# Tuning a nanobody against a bacterial nucleotidyltransferase

The target is a bacterial nucleotidyltransferase: MRLDLSSFKMAITSMQQALDVLKPDSISQFNEATQSVIKAGVIQNFEFTYELSHKILKRYLVKTLPNPSDVDEMSFADMIRTGSELGLLASGWDVWKKYRAARAITSHTYDEDKADVVLSITYEFLQEAQYLLAQLERRNTGAD

The starting binder is a nanobody (VHH): EVQLVESGGGLVQAGGSLRLSCVASGITISGDVMAWYRQPPGNERDWVATIADDVTLYADSVKGRFTVSRDNAKNTLYLQMNSLEPEDTATYYCWDDDNKIWGQGTLVTVSS

The predicted pose of the binder on its target:
């Protein structure tokens, strides 16, 4: 099994670094304008990593399921349920629907209330993305 | 025709309550990410609340006062607004994120 995980890994790394800057001890040293720029950057990293999580999970399922055309017809919820059943995801749909909701509210103009809501779930999401990456890396090395 | 139609707006005194409805036709909203936005006079649309399945998210300015919900049998999204303040005065819009459609809006005016 061979998937190119380099973009996903870089996205996760960038998100981790951005969240480290958001920690209270780090963020408090910056003025309000700089804090807003950092928060926007974390939200953008969340958007990108979320989209890559979906894409890479889909590509894994296309390469590994008996009928790849079935994957093209899966809803996102069905993909998450399947990923969870296969041990690729730490959490099931009950958790992932929170990430879907957060992703949906990032789609309009910048709004501080949206930023705060999205930021409140980004640490949990980072852990989910790290789990997915680790599972894909184990399977990418050819172990049955 | 596919459309979202909001209703329930009106004039209310500060501290009062209103319940907004958004009825969908031409589509089924069960399973969609649905939201409420509001546009104060002369300003941009601001996010108010989002519902996805049983997950609800709120802007800080309305948290604890507003509740988003839906009734799938009636194909209707709701916004219960309590403890209204003059700052809540706006046109309220329903948004279906899956289908990318807006409602036409319902005006809420909160007098002091």
């Amino acid at each position: 099994m061979r998937l190119d995980l380099s973009s996903f890994k870089m996205a996760i790394t960038s998100m981790q670094q951005a969240l480290d800057v958001l920690k209270p001890d780090s963020i408090s040293q910056f003025n309000e304008a700089t804090q807003s720029v950092i928060k926007a950057g974390v939200i953008q990293n969340f958007e990108f990593t979320y989209e890559l999580s979906h894409k890479i999970l889909k590509r894994y399922l296309v390469k590994t399921l008996p009928n790849p055309s079935d994957v093209d017809e899966m809803s996102f919820a069905d993909m998450i349920r399947t990923g969870s059943e296969l041990g690729l995801l730490a959490s099931g749909w009950d958790v992932w629907k929170k990430y879907r909701a957060a992703r949906a509210i990032t789609s309009h103009t910048y709004d501080e209330d949206k930023a705060d809501v999205v930021l409140s779930i980004t640490y949990e999401f980072l852990q989910e993305a790290q789990y997915l990456l680790a599972q894909l890396e184990r399977r990418n090395t050819g172990a049955d | 025709e596919v459309q979202l139609v909001e209703s329930g707006g009106g004039l209310v005194q500060a501290g009062g309550s209103l319940r907004l409805s958004c009825v969908a036709s031409g589509i089924t909203i069960s399973g969609d990410v649905m939201a409420w936005y509001r546009q104060p006079p002369g300003n941009e649309r601001d996010w108010v609340a989002t519902i996805a399945d049983d997950v609800t998210l709120y802007a800080d300015s309305v948290k604890g006062r507003f509740t988003v919900s839906r009734d799938n049998a009636k194909n209707t999204l709701y916004l219960q607004m309590n403890s209204l303040e003059p700052e809540d005065t706006a046109t309220y819009y329903c948004w279906d994120d899956d289908n990318k459609i807006w409602g036409q809006g319902t005006l809420v005016t909160v007098s002091s």

The site is mostly helical. It includes target Trp93, the basic Lys97, Lys98 and Arg100, and the nonpolar Ala101, Ala104 and Ile105. A loop carrying His108 then leads to target Asp113, Lys114 and Val117.

All structures and binding outcomes here are computed predictions, not measurements. Numbering is sequential along each chain, with no antibody scheme. Each variant is compared with the baseline, meaning the best design so far, and every change is in the binder.

## Asp54 to Gln

Asp54, in CDR2, forms a salt bridge with target Lys97. The predicted effect of Gln on affinity is detrimental.

The variant has no reliable bound pose, so its contacts can't be read. Gln stays polar but is neutral, which suggests that the negative charge matters here. Asp54 stays.

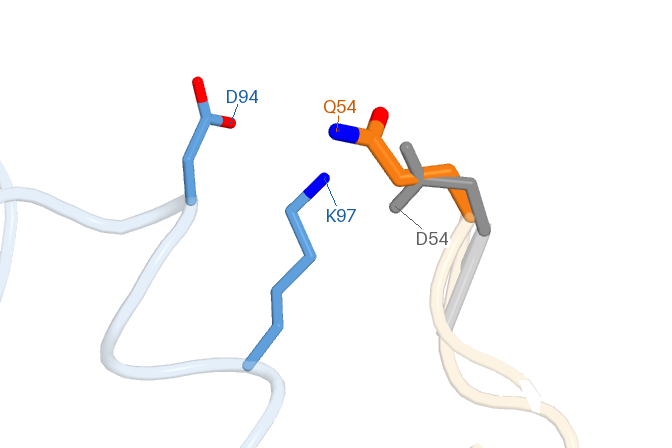
Asp54 to Gln, with the old side chain in gray, the new one in orange, and target Asp94 and Lys97 in blue. Throughout, dashed lines are the polar contacts of just the one model drawn; some don't hold up in repeat predictions, and the text doesn't count them.

## Tyr58 to Phe and Asp98 to His

Tyr58 in CDR2 only grazes target Val117, and Asp98 in CDR3 only grazes target Arg100. With both changes, the binder is predicted to bind more tightly.

Phe58 keeps the same marginal contact, His98 finds no consistent partner, and binder Val55 loses its packing against target Lys98. These contacts don't explain the gain, and neither change can be credited alone. Both enter the baseline.

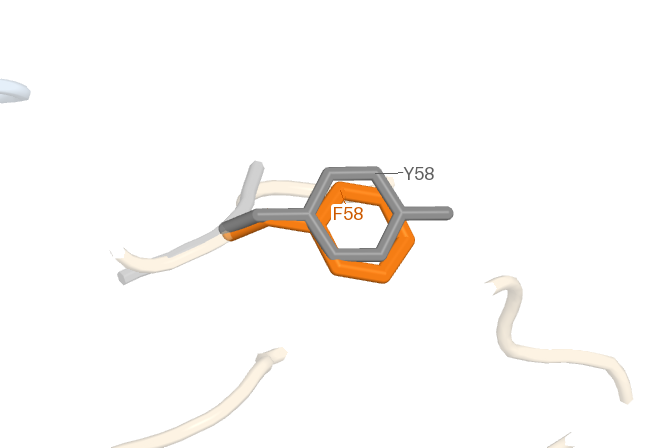
Tyr58 to Phe, with no target residue near enough to draw.

## Asp54 to Gln and Leu57 to Tyr

Asp54 lies against target Lys97 and pairs with its charge, while Leu57, also in CDR2, covers target Ala101, Ile105 and Val117. The computed call on this pair is worse.

Tyr57 keeps those contacts, adds target Ala102 and hydrogen bonds to the backbone of target Lys98. Gln54, though, hardly reaches Lys97. Since Gln54 is also unfavorable alone, the lost salt bridge probably outweighs anything Tyr57 adds. Neither change is kept.

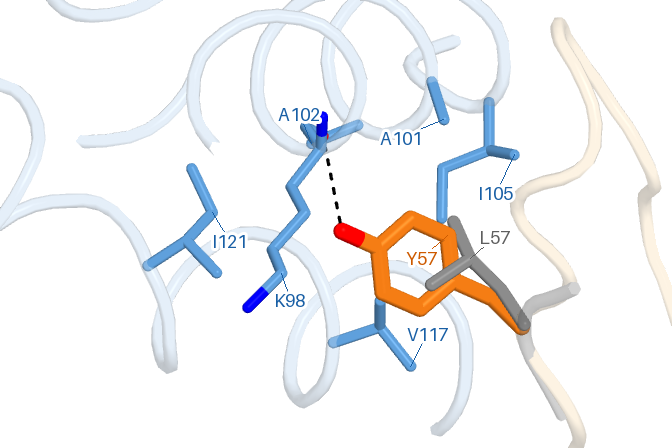
Leu57 to Tyr among target Lys98, Ala101, Ala102, Ile105 and Val117.

## Ala52 to Leu

Ala52 in CDR2 rests on target Ala101. The binder carrying Leu here outperforms the baseline in predicted binding.

Leu52 reaches target Trp93, Lys97 and Arg100. Lys and Arg have long hydrocarbon stems, so together with the Trp ring they probably offer a nonpolar surface that Ala is too short to cover. The charges also rearrange: binder Asp53 switches its salt bridge from target Arg100 to Lys97, and binder Asp97 picks up Arg100. Leu52 joins the baseline.

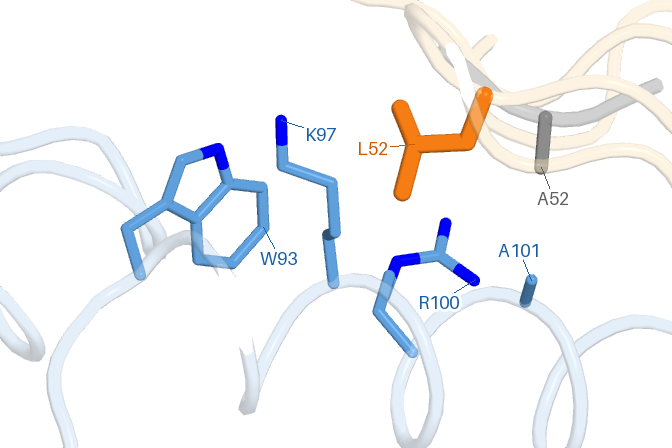
Ala52 to Leu beside target Trp93, Lys97, Arg100 and Ala101.

## Val33 to Asp and Asp53 to Leu

Val33 in CDR1 sits against target Arg100 and Ala104, and Asp53 in CDR2 bridges to target Lys97. The expected effect on affinity is strongly detrimental.

No dependable pose emerges. Burying a carboxylate at position 33 could be costly, as could removing the charge at 53, but the two effects can't be separated. The baseline stands.

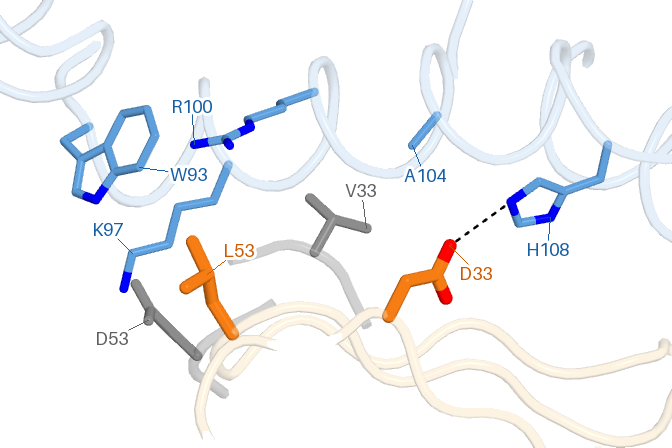
Val33 to Asp and Asp53 to Leu, with target Trp93, Lys97, Arg100, Ala104 and His108.

## Ala59 to Tyr

Ala59 in CDR2 touches target Asp113. With Tyr, the modelled binder appears to bind about as tightly.

Tyr59 contacts both target Asp113 and Lys114. A ring laid across charged, probably exposed side chains may simply gain little. Ala59 stays.

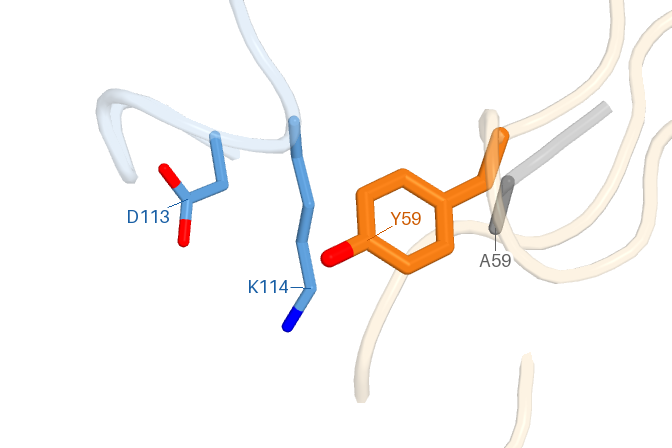
Ala59 to Tyr next to target Asp113 and Lys114.

## Asp54 to Pro and Ala59 to Ser

Asp54 pairs with target Lys97, and Ala59 rests against target Asp113. The call from the prediction is worse.

Ser59 keeps the Asp113 contact, but Pro54 only brushes Lys97. Binder Asp53 also trades its salt bridge to that lysine for a backbone hydrogen bond. Losing both charge pairs is the likely cost, and Pro may distort the loop too. Both changes are dropped.

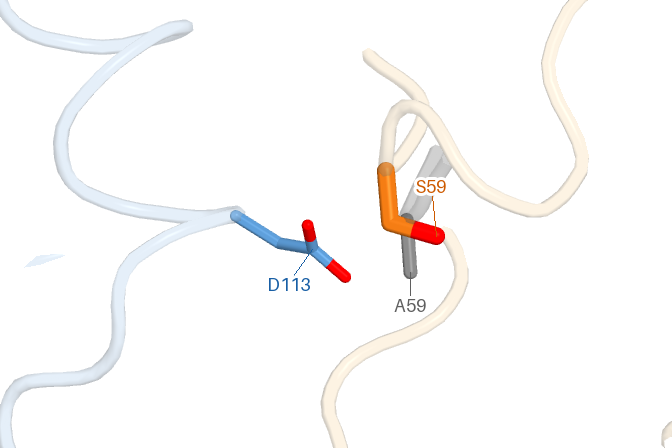
Ala59 to Ser beside target Asp113.

## Phe58 to Leu

Phe58 makes only glancing contact with target Val117. The binder carrying Leu roughly matches the baseline in predicted binding.

Leu58 is just as peripheral, so the ring seems to do little at the interface. Phe58 is retained.

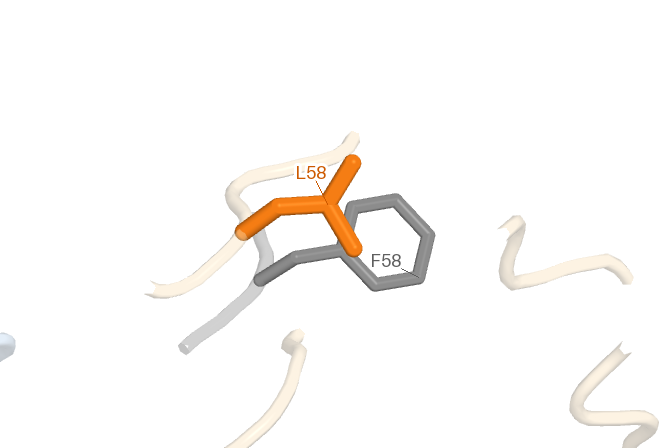
Phe58 to Leu, with no target residue close enough to show.

## Asp54 to Asn and Asp97 to Tyr

Asp54 bridges to target Lys97. Binder Asp97, in CDR3, bridges to target Arg100 and lies against Ala104. The predicted effect on affinity is severely detrimental.

The variant can't be placed on the target with confidence. It removes two acids facing basic residues, and the bulky Tyr may also crowd the helix. Neither change goes forward.

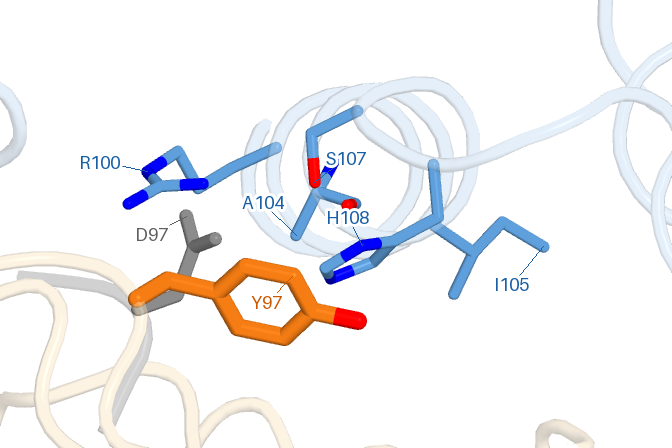
Asp97 to Tyr, laid onto the earlier design's pose, with target Arg100, Ala104, Ile105, Ser107 and His108.

## Thr50 to Ser

Thr50 in CDR2 packs against target Ile105. With Ser, the binder is expected to hold the target about as tightly.

Lacking the methyl group, Ser50 scarcely reaches Ile105, while binder Asp60 gains a backbone hydrogen bond to target Asp113. Either the methyl contributes little or the two effects offset each other. Thr50 stays.

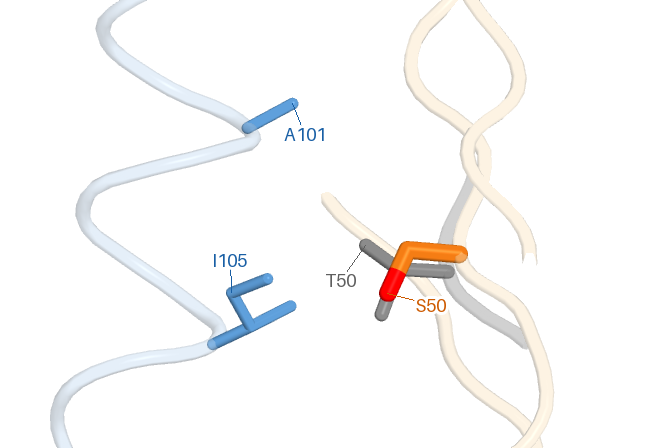
Thr50 to Ser near target Ala101 and Ile105.

## Ala59 to Lys and Asp97 to Val

Ala59 touches target Asp113, and binder Asp97 engages target Arg100 and Ala104. The computed call is far worse.

There is no trustworthy pose to show whether Lys59 pairs with Asp113. Position 59 tolerates Tyr, and the earlier variant lacking Asp97 also fares badly, so the lost Arg100 salt bridge is the main suspect, though Lys59 may contribute. The baseline is unchanged.

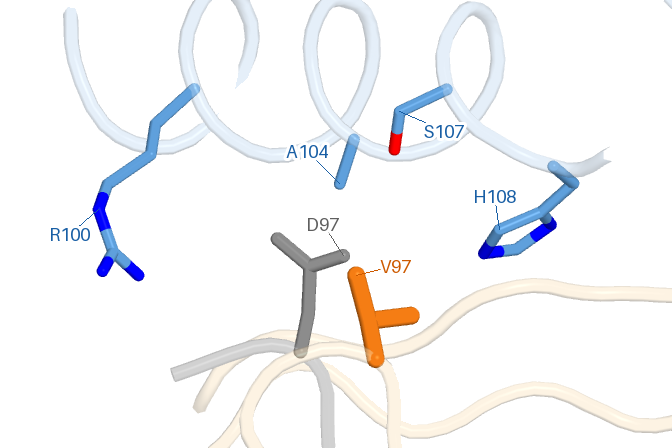
Asp97 to Val with target Arg100, Ala104, Ser107 and His108.

## Asp53 to Glu and His98 to Asp

Asp53 lies against target Lys97 and forms a salt bridge with it, while His98 has no stable partner. The binder carrying both changes beats the baseline in predicted binding.

Glu53 keeps the salt bridge and, being one methylene longer, also packs against and hydrogen bonds to target Trp93. Asp98, the starting residue restored, now forms a salt bridge with target Arg100, which it originally only grazed. A residue's role can apparently shift as its surroundings change. Either change could account for the gain, and both enter the baseline.

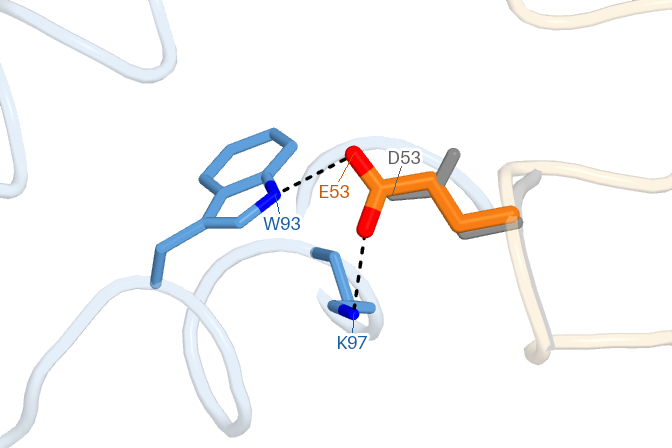
Asp53 to Glu beside target Trp93 and Lys97.

## Val33 to Tyr and Leu52 to Tyr

Val33 contacts target Arg100 and Ala104, and Leu52 covers target Trp93, Lys97 and Arg100. The modelled effect on affinity is strongly detrimental.

No convincing complex is predicted. Two large rings aimed at the same stretch of helix probably overfill the space, although either might be responsible alone. Both are discarded.

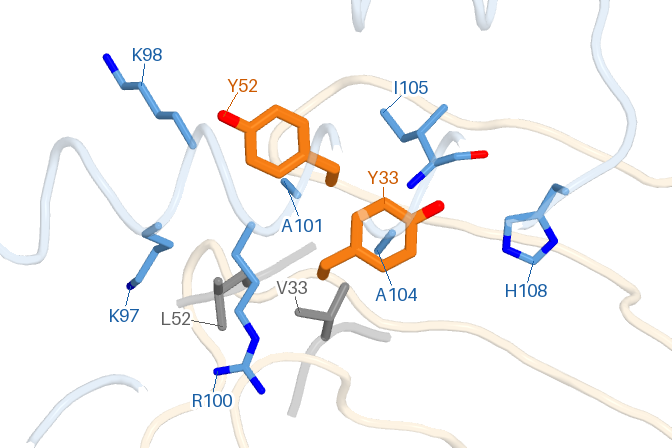
Val33 to Tyr and Leu52 to Tyr, with target residues including Lys97, Arg100, Ala101 and Ala104.

## Glu53 to Gln and Trp95 to Ser

Glu53 engages target Trp93 and Lys97, while Trp95 in CDR3 packs against target His108. With these changes, the binder is predicted to bind much less tightly.

Gln53 keeps only the hydrogen bond to Trp93, and Ser95 makes no lasting contact. The losses spread: binder Trp102 leaves His108, and binder Asp97 lets go of target Arg100 and Ala104. Trp95 may therefore brace CDR3 as well as touch the target, though the lost charge at 53 could share the blame. Neither change is kept.

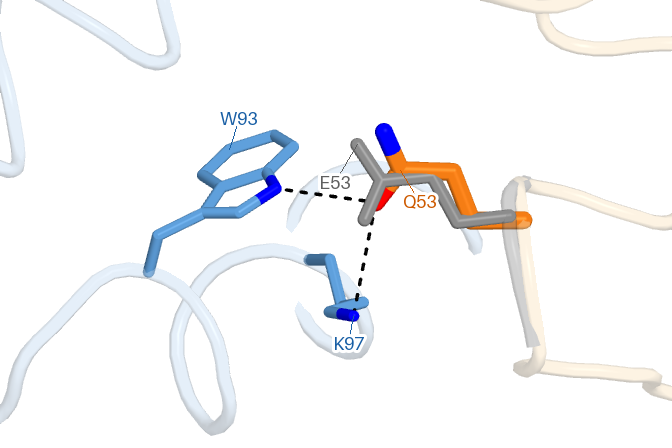
Glu53 to Gln beside target Trp93 and Lys97.

## Phe58 to Ile

Phe58 still just skims target Val117. The predicted call for Ile is no real difference.

Ile58 makes the same slight contact. As with Leu, the shape of this nonpolar side chain seems unimportant. Phe58 stays.

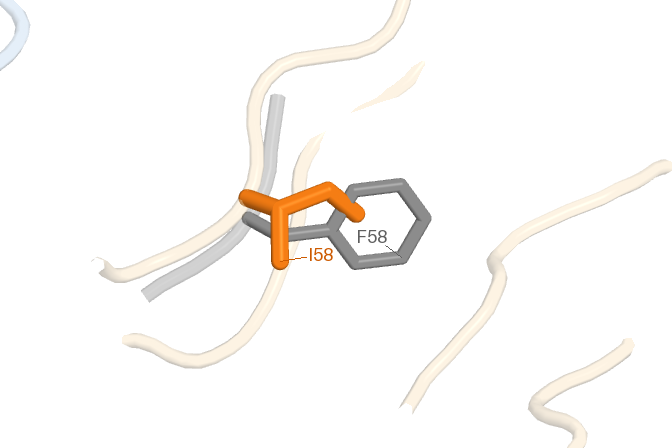
Phe58 to Ile, with no target residue within drawing range.

## Leu57 to Asn and Asp98 to Gln

Leu57 sits on target Ala101 and Val117, and binder Asp98 bridges to target Arg100. The binder carrying both changes is about level with the baseline in computed binding.

Asn57 contacts target Ile105 and Val117, while Gln98 gives up the salt bridge. That bridge may be dispensable because binder Asp97 already pairs with Arg100, or the two changes may cancel. The baseline stands.

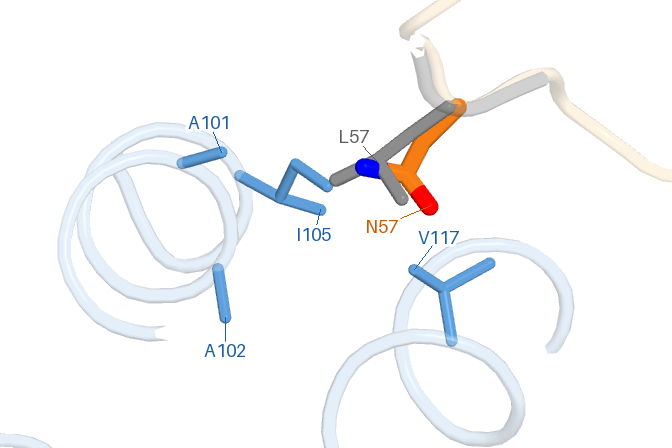
Leu57 to Asn among target Ala101, Ala102, Ile105 and Val117.

## Leu52 to Ser and Asp97 to Thr

Leu52 lies across target Trp93, Lys97 and Arg100. Binder Asp97 bridges to target Arg100, touches Ala104 and hydrogen bonds to Ser107. The expected effect on affinity is severely detrimental.

Ser52 reaches only target Ala101, as the original Ala did, and Thr97 keeps just a trace of contact with Ala104. The lost packing and the lost polar contacts probably both count. Neither change is kept.

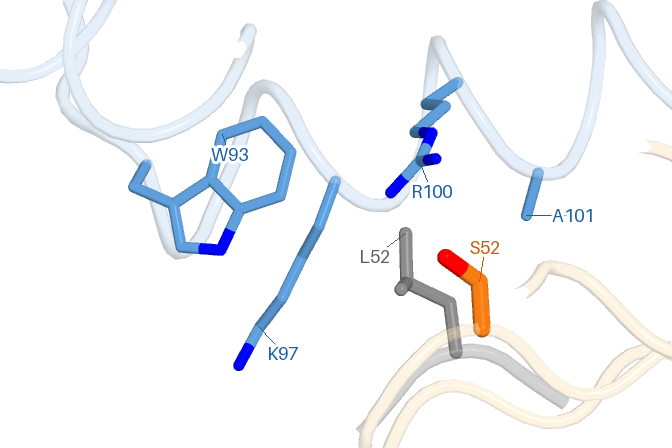
Leu52 to Ser, with target Trp93, Lys97, Arg100 and Ala101.

## The resulting design

The best design overall is: EVQLVESGGGLVQAGGSLRLSCVASGITISGDVMAWYRQPPGNERDWVATILEDVTLFADSVKGRFTVSRDNAKNTLYLQMNSLEPEDTATYYCWDDDNKIWGQGTLVTVSS

It differs from the start by Ala52 to Leu, Asp53 to Glu and Tyr58 to Phe, with position 98 back at Asp. Its predicted binding is far better than the starting design's, and its interface is modelled with confidence.

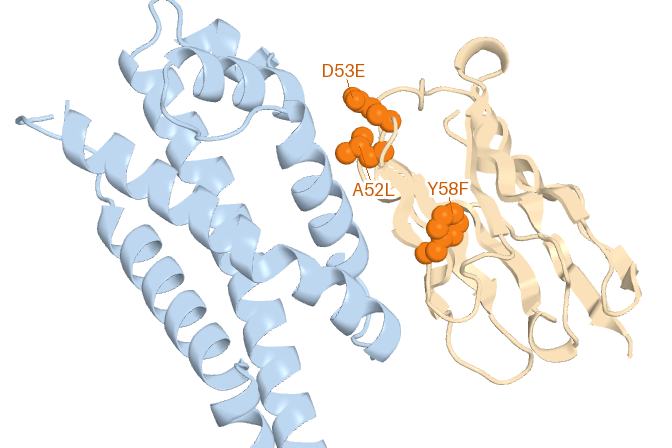
The final complex, with the target in pale blue, the binder in pale orange and the side chains that differ from the start as orange spheres.

## What this target wants from a binder

The predictions favor acidic side chains facing target Lys97 and Arg100: Glu at binder position 53, and Asp at 54 and 97. Every variant that removes one of these charges fares worse, though only the loss at 54 is tested alone. The predictions also favor a medium-sized nonpolar residue at 52, where Leu gives the only gain traceable to a single change.

Binder Val33, Trp47 and Leu57 supply further packing, and binder Tyr37, Trp95 and Trp102 surround target His108. The three framework aromatics among these are untested. Positions 50, 58 and 59 each accept some substitution with little predicted effect, as do 57 and 98 when changed together.

The predictions argue against neutralizing the key acids or shrinking Leu52. On the evidence of paired changes, they also disfavor Asp at 33, Tyr at both 33 and 52, and a small residue in place of Trp95.